The target is a toxin from Rhodopseudomonas.

Target sequence: MARKFRLSEQAEADLNSIWRYIASADVRAANGQIDRLTEAMDLLAEAPLAGRARPEFGAQLRSFFLRGYTIFYVVTPGGIEIARVLHERMDIDPADFS

Starting antibody Fv, numbered sequentially along each chain: VH: QVQLQESGPGLVKPSETLSLTCTVSGGSISSGSYFWGWIRQPPGKGLEWIGSIHYSGSTLYNPSLKSRVTISVDTSKNQFSLKMNSMTAADTAVYYCARNYFTLSGSRRLTRENYVDYWGQGTLVTVSS VL: QSALTQPPSVSGAPGQRVAISCTGSSANIGAGNGVHWYQQLPRTAPKLLIYGNNKRPSGVPDRFSGSQSGTSASLVITGLQPEDEADYFCQSLDSNGYTFVFGTGTKVTVL

This is the structural model for those sequences.
Amino acid sequence: MARKFRLSEQAEADLNSIWRYIASADVRAANGQIDRLTEAMDLLAEAPLAGRARPEFGAQLRSFFLRGYTIFYVVTPGGIEIARVLHERMDIDPADFS
Amino acid sequence: QVQLQESGPGLVKPSETLSLTCTVSGGSISSGSYFWGWIRQPPGKGLEWIGSIHYSGSTLYNPSLKSRVTISVDTSKNQFSLKMNSMTAADTAVYYCARNYFTLSGSRRLTRENYVDYWGQGTLVTVSS
Amino acid sequence: QSALTQPPSVSGAPGQRVAISCTGSSANIGAGNGVHWYQQLPRTAPKLLIYGNNKRPSGVPDRFSGSQSGTSASLVITGLQPEDEADYFCQSLDSNGYTFVFGTGTKVTVL
Repeated sequence: MARKFRLSEQAEADLNSIWRYIASADVRAANGQIDRLTEAMDLLAEAPLAGRARPEFGAQLRSFFLRGYTIFYVVTPGGIEIARVLHERMDIDPADFS
Repeated sequence: QVQLQESGPGLVKPSETLSLTCTVSGGSISSGSYFWGWIRQPPGKGLEWIGSIHYSGSTLYNPSLKSRVTISVDTSKNQFSLKMNSMTAADTAVYYCARNYFTLSGSRRLTRENYVDYWGQGTLVTVSS
Repeated sequence: QSALTQPPSVSGAPGQRVAISCTGSSANIGAGNGVHWYQQLPRTAPKLLIYGNNKRPSGVPDRFSGSQSGTSASLVITGLQPEDEADYFCQSLDSNGYTFVFGTGTKVTVL
């Protein structure tokens, strides 16, 4: 079975917010950014240790930076679960992951 | 509840420009969640998307029509408009204005959802000598 | 813009089940684009019937249901009623992620 990513509810909401923010100026750019993020999530599901360990935010939490956004995820038996997708300019708080 | 109403001439001569306006009531055109679109239907035929506009002025056009279509928005009047140049008999259709909603959904596989949640009543435009 | 393929017509007696197929490709439905359905009663504007493959807006009876699998989608009407006689159109997005692609339309006739 291929390894897969799964979005948490919060990560799904994060991607919607990202899309709506970009799309108000350029829908093509918004679609492109979502595609790049989800392609990265597919790659991380196959190579879960490619991201940086982030124990300061959670014991099993890892992160991967792509084009102004950070993907936060945990490794699961079937792949990964995406916890958050946050813009590089946002303050990051351990509560963002509870 | 949001309502959309098309207005404009019902008859256009070949080679001339169609101008239609959609007036939005019961809601604001300046809502950041929506695009405002034009869709047409030749008599007895299917639907064709013409284009959409965000209240910020950002536009999307059907690539097959892009060269002769301009969509604009007037937020002070709560209206958006369609201009289509070089009309021919093939452009005879009912023209609808529309409100489009877009969202992403799904936890394993993201699905792009972009659909019309409110349609105008439609206005028949005939292109005839 | 390519169209999604629907049967030109389907029919059923009151109370019966009818299904309308919507056939696309890997470029549209299969590219992660949702499928939506519109009902167009005679001489009226279309109305949203199903969105996001299988979701019903408020006010749409539960005898209307949608599904999507692979590159195709289906609208099912159970308990067919005379007022369901209409044209039905599916809609998705093209491969560019923003152009609406409509189905060819299906006329439902109630016998």

All the structures and binding effects described here are computed, and none has been measured.

Problem: The starting antibody is the first template, with heavy-chain residues marked H:, light-chain residues L: and toxin residues unprefixed. What happens when H:leucine 104 goes to tyrosine and H:arginine 112 to glycine, both in CDR-H3?

Solution: The pair is predicted to be deleterious, and the mutant cannot be placed reliably on the toxin. In the template, H:Leu104 nestles among Leu15, Asn16, Trp19 and Ile34, while H:Arg112 forms a salt bridge with Asp35. Tyrosine may crowd the first site and glycine cannot make the bridge, so either could be responsible.

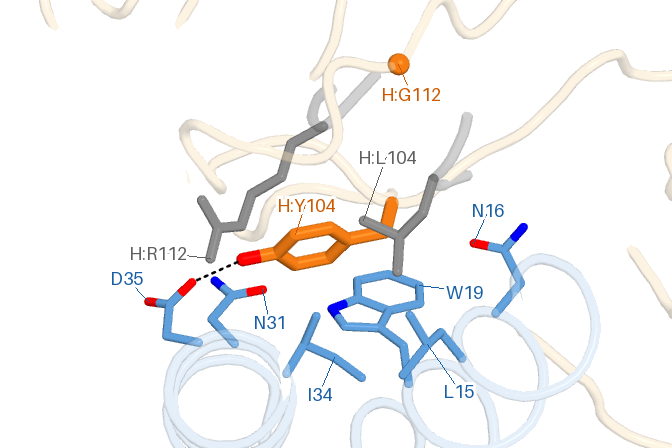
H:leucine 104 to tyrosine and H:arginine 112 to glycine near Trp19, Ile34 and Asp35, with old side chains gray, new ones orange and toxin residues blue. Dashes in these pictures mark polar contacts in a single prediction; the description keeps to bonds found in a majority of the models.

Problem: What about H:phenylalanine 102 to tyrosine with H:serine 105 to threonine, in the same loop?

Solution: These replacements are predicted to be neutral. H:Tyr102 keeps the contact with Trp19 and the backbone hydrogen bond to Arg20, and H:Thr105 only grazes Glu12, as serine does. H:Arg108 picks up a contact with Lys4, but the template stays.

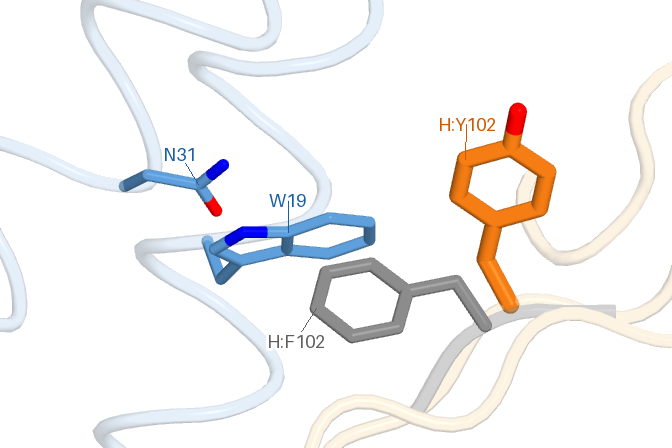
H:phenylalanine 102 to tyrosine, with Trp19 and Asn31.

Problem: How does H:serine 58 to aspartate, in CDR-H2, fare alongside H:phenylalanine 102 to asparagine?

Solution: The prediction is deleterious, with no dependable binding mode. H:Ser58 lies lightly against the stretch from Ala23 to Asp26, where a new negative charge might be repelled. Asparagine also removes the ring that meets Trp19, and the two effects cannot be separated.

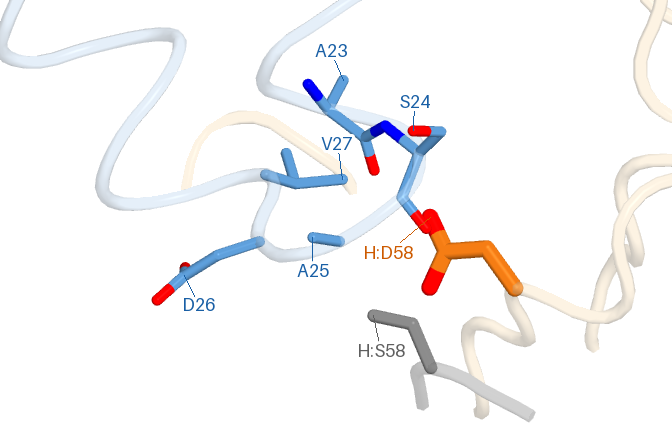
H:serine 58 to aspartate, beside toxin residues Ala23 to Val27.

Problem: What follows from H:glycine 106 to glutamate, in CDR-H3?

Solution: This replacement is predicted to be deleterious. The backbone of H:Gly106 hydrogen-bonds to Glu12 in the template, whereas the mutant finds no convincing fit. Charge repulsion is conceivable, but so is simple intolerance of a side chain.

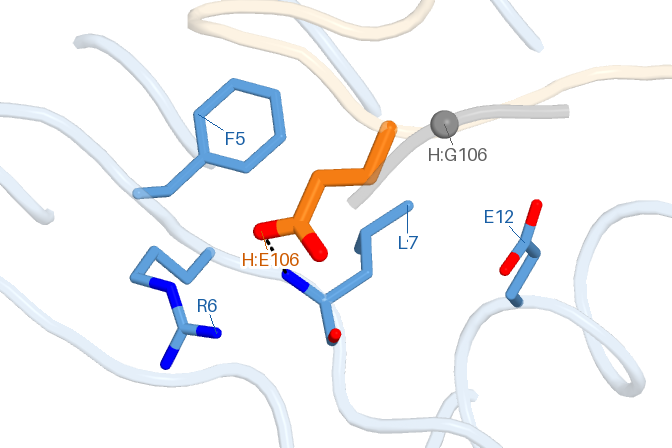
H:glycine 106 to glutamate, with Phe5, Arg6, Leu7 and Glu12.

Problem: Suppose H:leucine 104 goes to glycine and H:leucine 110 to tyrosine. How does the mutant compare?

Solution: It is predicted to be deleterious, and its position on the toxin becomes uncertain. Glycine gives up the side chain that fits between Leu15, Trp19 and Ile34, while tyrosine adds bulk where H:Leu110 meets Leu7. The emptied hydrophobic site is a plausible cause, though it is not tested alone.

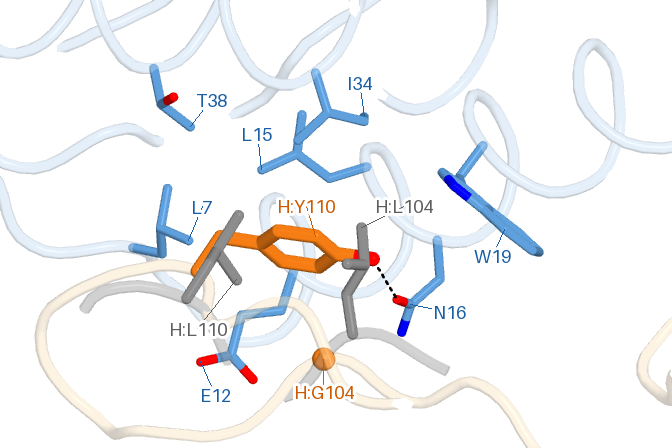
H:leucine 104 to glycine and H:leucine 110 to tyrosine, with Leu7, Leu15, Trp19, Ile34 and Thr38.

Problem: What is the effect of H:glycine 106 to alanine?

Solution: It is predicted to be deleterious, again leaving no trustworthy complex. Alanine is small and uncharged, so repulsion from Glu12 cannot explain both replacements here. More likely the loop needs a backbone shape that favors glycine, or has no room for even a methyl group.

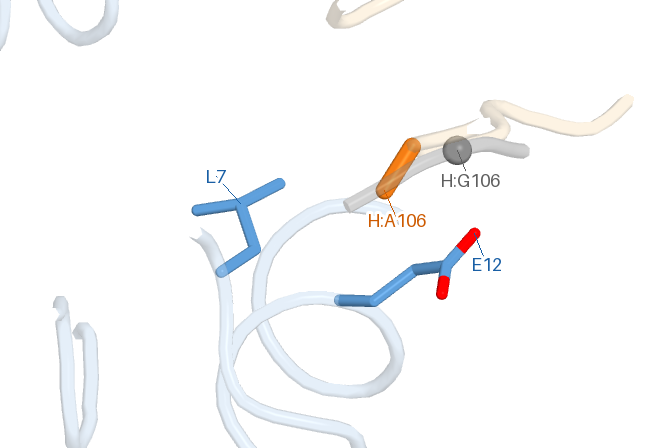
H:glycine 106 to alanine, with Leu7 and Glu12.

Problem: How do H:leucine 104 to glutamine and H:serine 107 to phenylalanine work together?

Solution: A deleterious effect is predicted, with no settled placement. Glutamine brings a polar amide to leucine's largely hydrophobic surroundings. H:Ser107 pairs backbone to backbone with Leu7, and a bulky ring could disturb that approach. Either replacement may be at fault.

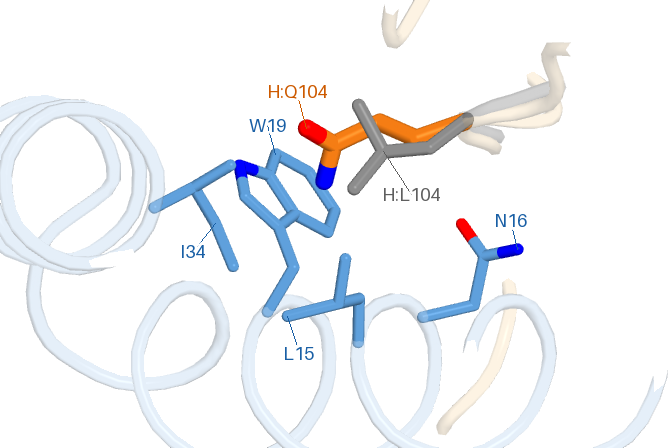
H:leucine 104 to glutamine, with Leu15, Asn16, Trp19 and Ile34.

Problem: In CDR-H1, what comes of H:phenylalanine 35 to valine?

Solution: The replacement is predicted to be deleterious. H:Phe35 rests against Trp19 and Val27, and without it the antibody cannot be positioned with confidence. Valine is also hydrophobic, so the missing property is probably the reach or flat face of the ring.

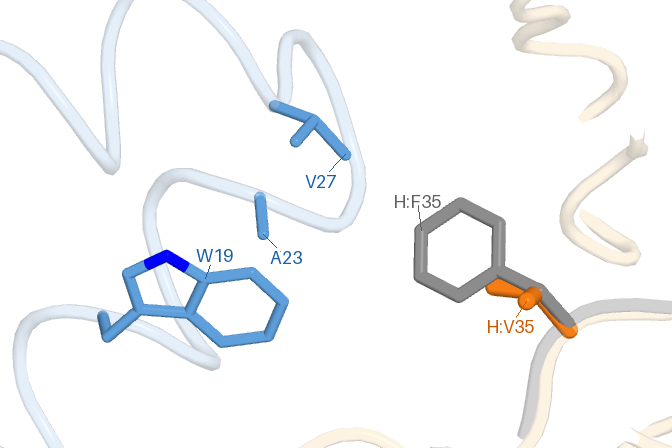
H:phenylalanine 35 to valine, laid onto the template's pose, with Trp19, Ala23 and Val27.

Problem: Back in CDR-H2, what does H:serine 58 to methionine do?

Solution: The predicted effect is neutral. Methionine reaches Trp19, Ala23 and Ser24, and the antibody shifts. H:Phe35 and H:His54 now meet Arg20 in place of Val27 and Ser24 respectively, H:Leu60 gains Trp19, and H:Ser56 loses its hydrogen bond to the Ser24 backbone. Gains and losses appear to cancel.

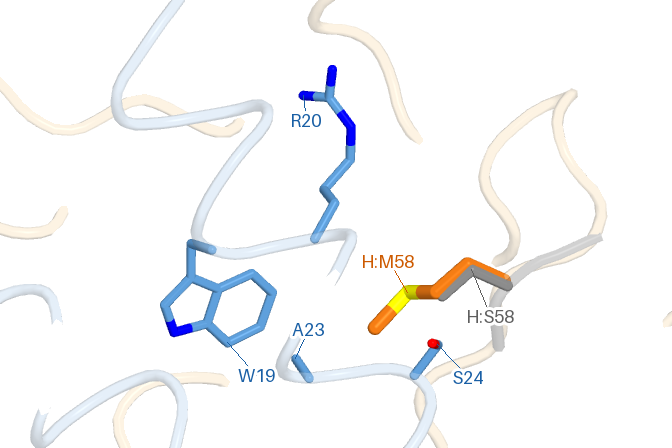
H:serine 58 to methionine, with the template laid onto the new pose, near Trp19, Arg20, Ala23 and Ser24.

Problem: And H:serine 58 to proline?

Solution: Proline is predicted to be deleterious, yielding no reliable complex. Serine's light contacts with Ala23 through Asp26 hardly explain this. Proline restricts the backbone and lacks an amide hydrogen, so it may distort CDR-H2.

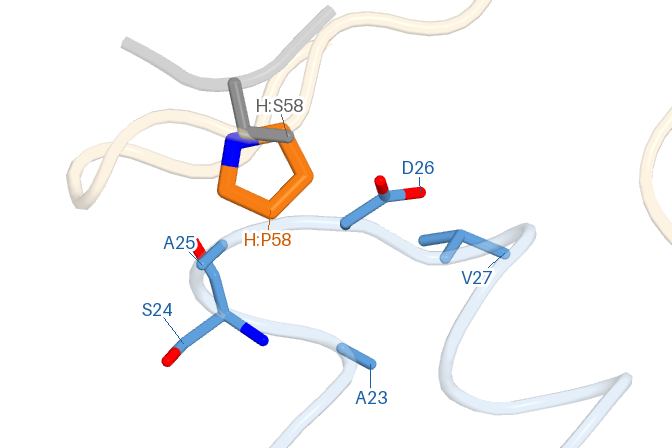
H:serine 58 to proline, laid onto the template's pose, beside Ala23 to Val27.

Problem: Where does H:serine 58 to phenylalanine leave the design?

Solution: This mutant is predicted to be neutral. The ring lies against Trp19, Arg20, Ala23 and Ser24, but the antibody shifts, with the same gains and losses elsewhere as for methionine. More contact at one position need not improve the whole interface.

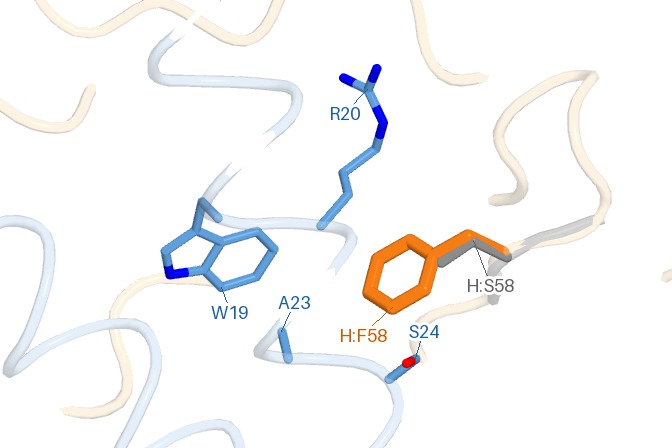
H:serine 58 to phenylalanine, with the template laid onto the new pose, near Trp19, Arg20, Ala23 and Ser24.

Problem: What results from H:phenylalanine 102 to histidine plus L:glycine 97 to leucine, in CDR-L3?

Solution: Together they are predicted to be neutral. H:His102 still meets Trp19 but drops the backbone hydrogen bond to Arg20, and L:Leu97 loses glycine's backbone bond to Asn31. As the antibody shifts, H:Phe35 leaves Val27 and H:His54 and H:Ser56 let go of Ser24. New contacts with Arg20 from H:Phe35 and H:His54, including a hydrogen bond from the latter, may compensate.

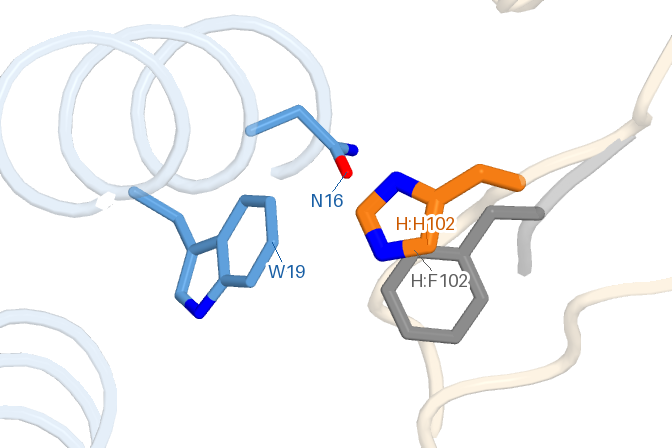
H:phenylalanine 102 to histidine, with the template laid onto the new pose, near Asn16 and Trp19.

Problem: How does the antibody respond to H:leucine 104 to arginine with H:arginine 108 to glutamine?

Solution: The prediction is neutral. H:Arg104 gives up Leu15 but keeps Trp19, Ile34 and the backbone bond to Asn16, adding a salt bridge with Asp35. Its long aliphatic stem seems to stand in for leucine. H:Gln108 removes a positive charge near Arg6, while H:Phe102 gains Val27 and H:Leu110 gains Ile34. The template is still the starting antibody.

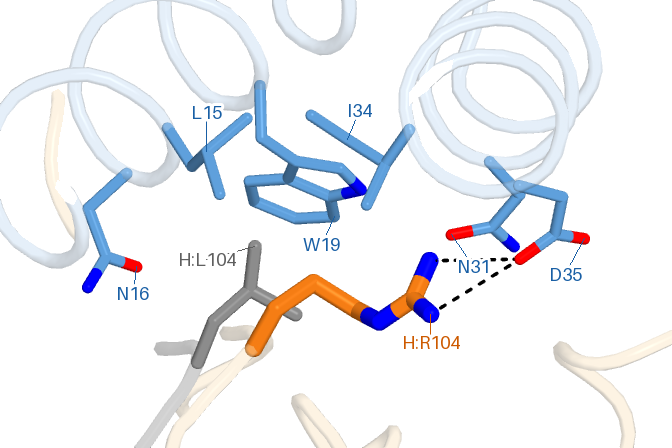
H:leucine 104 to arginine, with Leu15, Asn16, Trp19, Ile34 and Asp35.

Problem: What if H:arginine 108 to glutamine is paired with H:phenylalanine 102 to tryptophan?

Solution: This pair is predicted to be beneficial and becomes the template. The larger ring of H:Trp102 spans Trp19 and Val27, although the backbone bond to Arg20 is not seen. H:Gln108 just brushes Phe5 and Arg6, without arginine's like charge. Broader hydrophobic contact and reduced repulsion could both contribute, since neither replacement is tested alone.

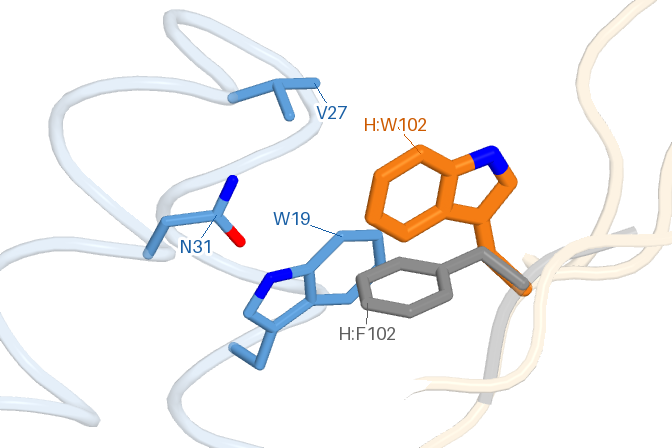
H:phenylalanine 102 to tryptophan, with Trp19, Val27 and Asn31.

Problem: On this template, what is the result of H:histidine 54 to phenylalanine, in CDR-H2, and L:tyrosine 98 to threonine, in CDR-L3?

Solution: The combination is predicted to be beneficial, and both replacements carry forward. H:Phe54 covers Ala23 as well as Ser24, a patch of small residues that plausibly suits a nonpolar ring. L:Thr98 surrenders tyrosine's hydrogen bond and close contact with Arg28.

Elsewhere, H:Phe35 gains contact with Trp19, H:Ser56 with Ser24 and H:Leu104 with Leu15. H:Trp102 leaves Val27, and hydrogen bonds from H:Ser58 to the Ala25 backbone and from H:Tyr101 to Arg20 disappear. With so many changes, the credit cannot be assigned.

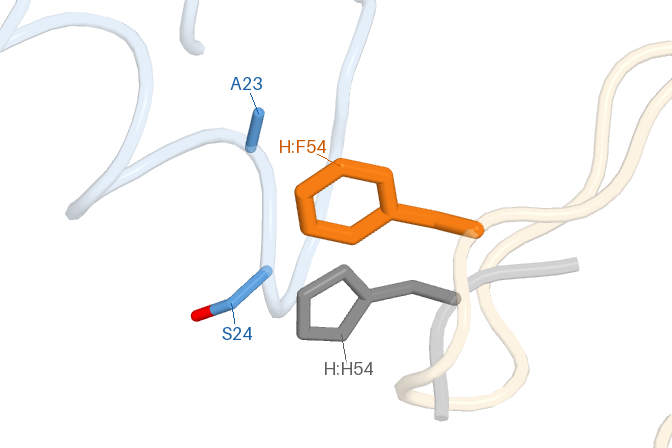
H:histidine 54 to phenylalanine, with Ala23 and Ser24.

Problem: What does H:threonine 103 to tryptophan do in CDR-H3?

Solution: It is predicted to be beneficial, giving a new template. Threonine only skims Asn16 at this stage, whereas tryptophan lies along Glu12, Asn16 and Arg20 and hydrogen-bonds to Glu12. An indole offers both a broad face and a hydrogen-bond donor, which seems to suit this polar side of the helix. The gain comes despite H:Ser107 and H:Leu110 losing their hold on Leu7.

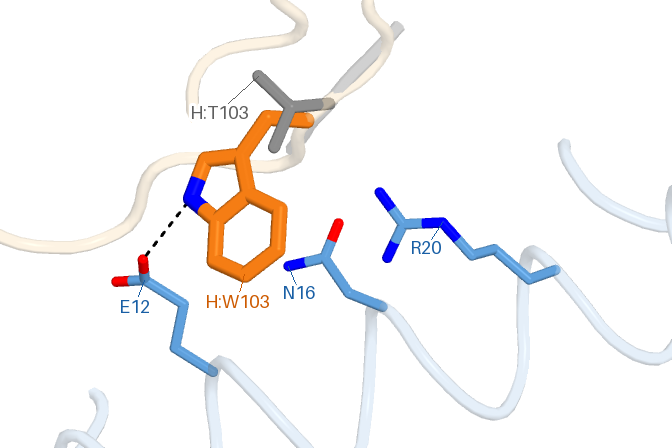
H:threonine 103 to tryptophan, with Glu12, Asn16 and Arg20.

Problem: How do H:serine 58 to tyrosine and H:leucine 104 to phenylalanine affect the design?

Solution: They are predicted to be strongly deleterious, so the template stays. H:Phe104 touches Asn16 and Trp19 but loses leucine's contacts with Leu15 and Ile34, perhaps because a rigid ring cannot settle between them. H:Tyr58 presses against Ala25, Asp26 and Val27, while H:Ser56 loses contact with Ser24 and H:Trp102 loses a backbone bond to Arg20 that this template has. Either ring could be the cause.

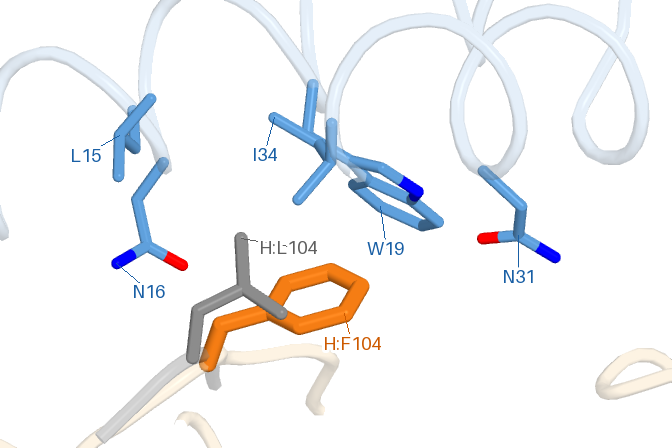
H:leucine 104 to phenylalanine, with Leu15, Asn16, Trp19 and Ile34.

Problem: What happens with H:leucine 60 to glutamine, in CDR-H2?

Solution: A beneficial effect is predicted, and the replacement is kept. Leucine sits against Val27, whereas glutamine only brushes Val27 and Asn31. H:Phe54 now reaches Trp19 and Val27, and H:Ser56 hydrogen-bonds to the Ala23 backbone, though H:Trp102 and H:Trp103 lose interactions with Arg20. The gain is probably indirect, with glutamine letting its neighbors settle closer.

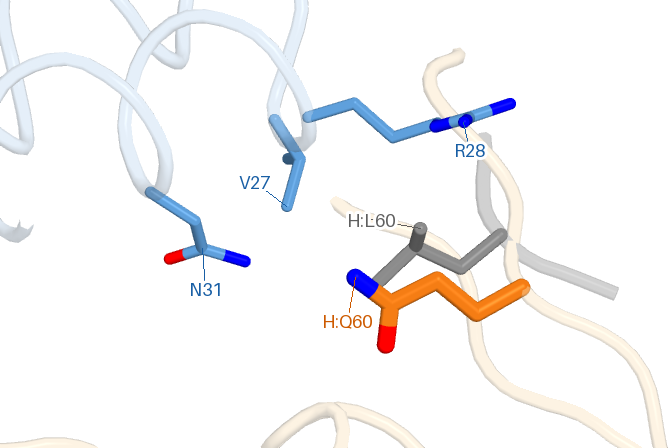
H:leucine 60 to glutamine, with Val27, Arg28 and Asn31.

This last mutant is the best design overall, with a confidently modelled interface and predicted binding far better than at the start. It carries H:Phe54, H:Gln60, H:Trp102, H:Trp103, H:Gln108 and L:Thr98.

Final sequence: VH: QVQLQESGPGLVKPSETLSLTCTVSGGSISSGSYFWGWIRQPPGKGLEWIGSIFYSGSTQYNPSLKSRVTISVDTSKNQFSLKMNSMTAADTAVYYCARNYWWLSGSQRLTRENYVDYWGQGTLVTVSS VL: QSALTQPPSVSGAPGQRVAISCTGSSANIGAGNGVHWYQQLPRTAPKLLIYGNNKRPSGVPDRFSGSQSGTSASLVITGLQPEDEADYFCQSLDSNGTTFVFGTGTKVTVL

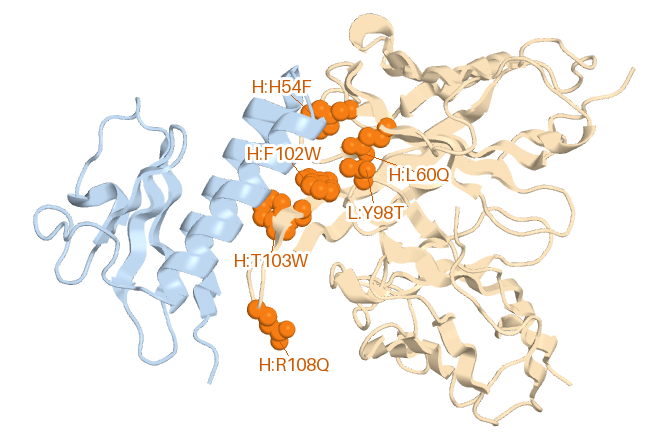
The final complex, with the toxin pale blue, the antibody pale orange and the side chains that differ from the start as orange spheres.

For this toxin, the predictions favor a heavy-chain interface built around Trp19, with aromatic rings at H:35, H:54 and H:102 covering it and nearby Ala23 and Val27. Leucine at H:104 fits among Leu15, Asn16, Trp19 and Ile34, and arginine there is tolerated in a paired mutant. Tryptophan at H:103 and glycine at H:106 both hydrogen-bond to Glu12, while H:Arg112 pairs with Asp35 and H:Leu110 meets Thr38. In CDR-H2, serines at H:56 and H:58 bond to the toxin's backbone, and glutamine is preferred to leucine at H:60.

The predictions argue against giving H:106 a side chain, shrinking H:Phe35 to valine or putting proline at H:58, where large hydrophobic residues also bring no gain. On evidence from paired replacements only, they discourage a ring, glycine or glutamine at H:104, asparagine at H:102 and aspartate at H:58, and they lean toward an uncharged H:108 beside the toxin's Arg6.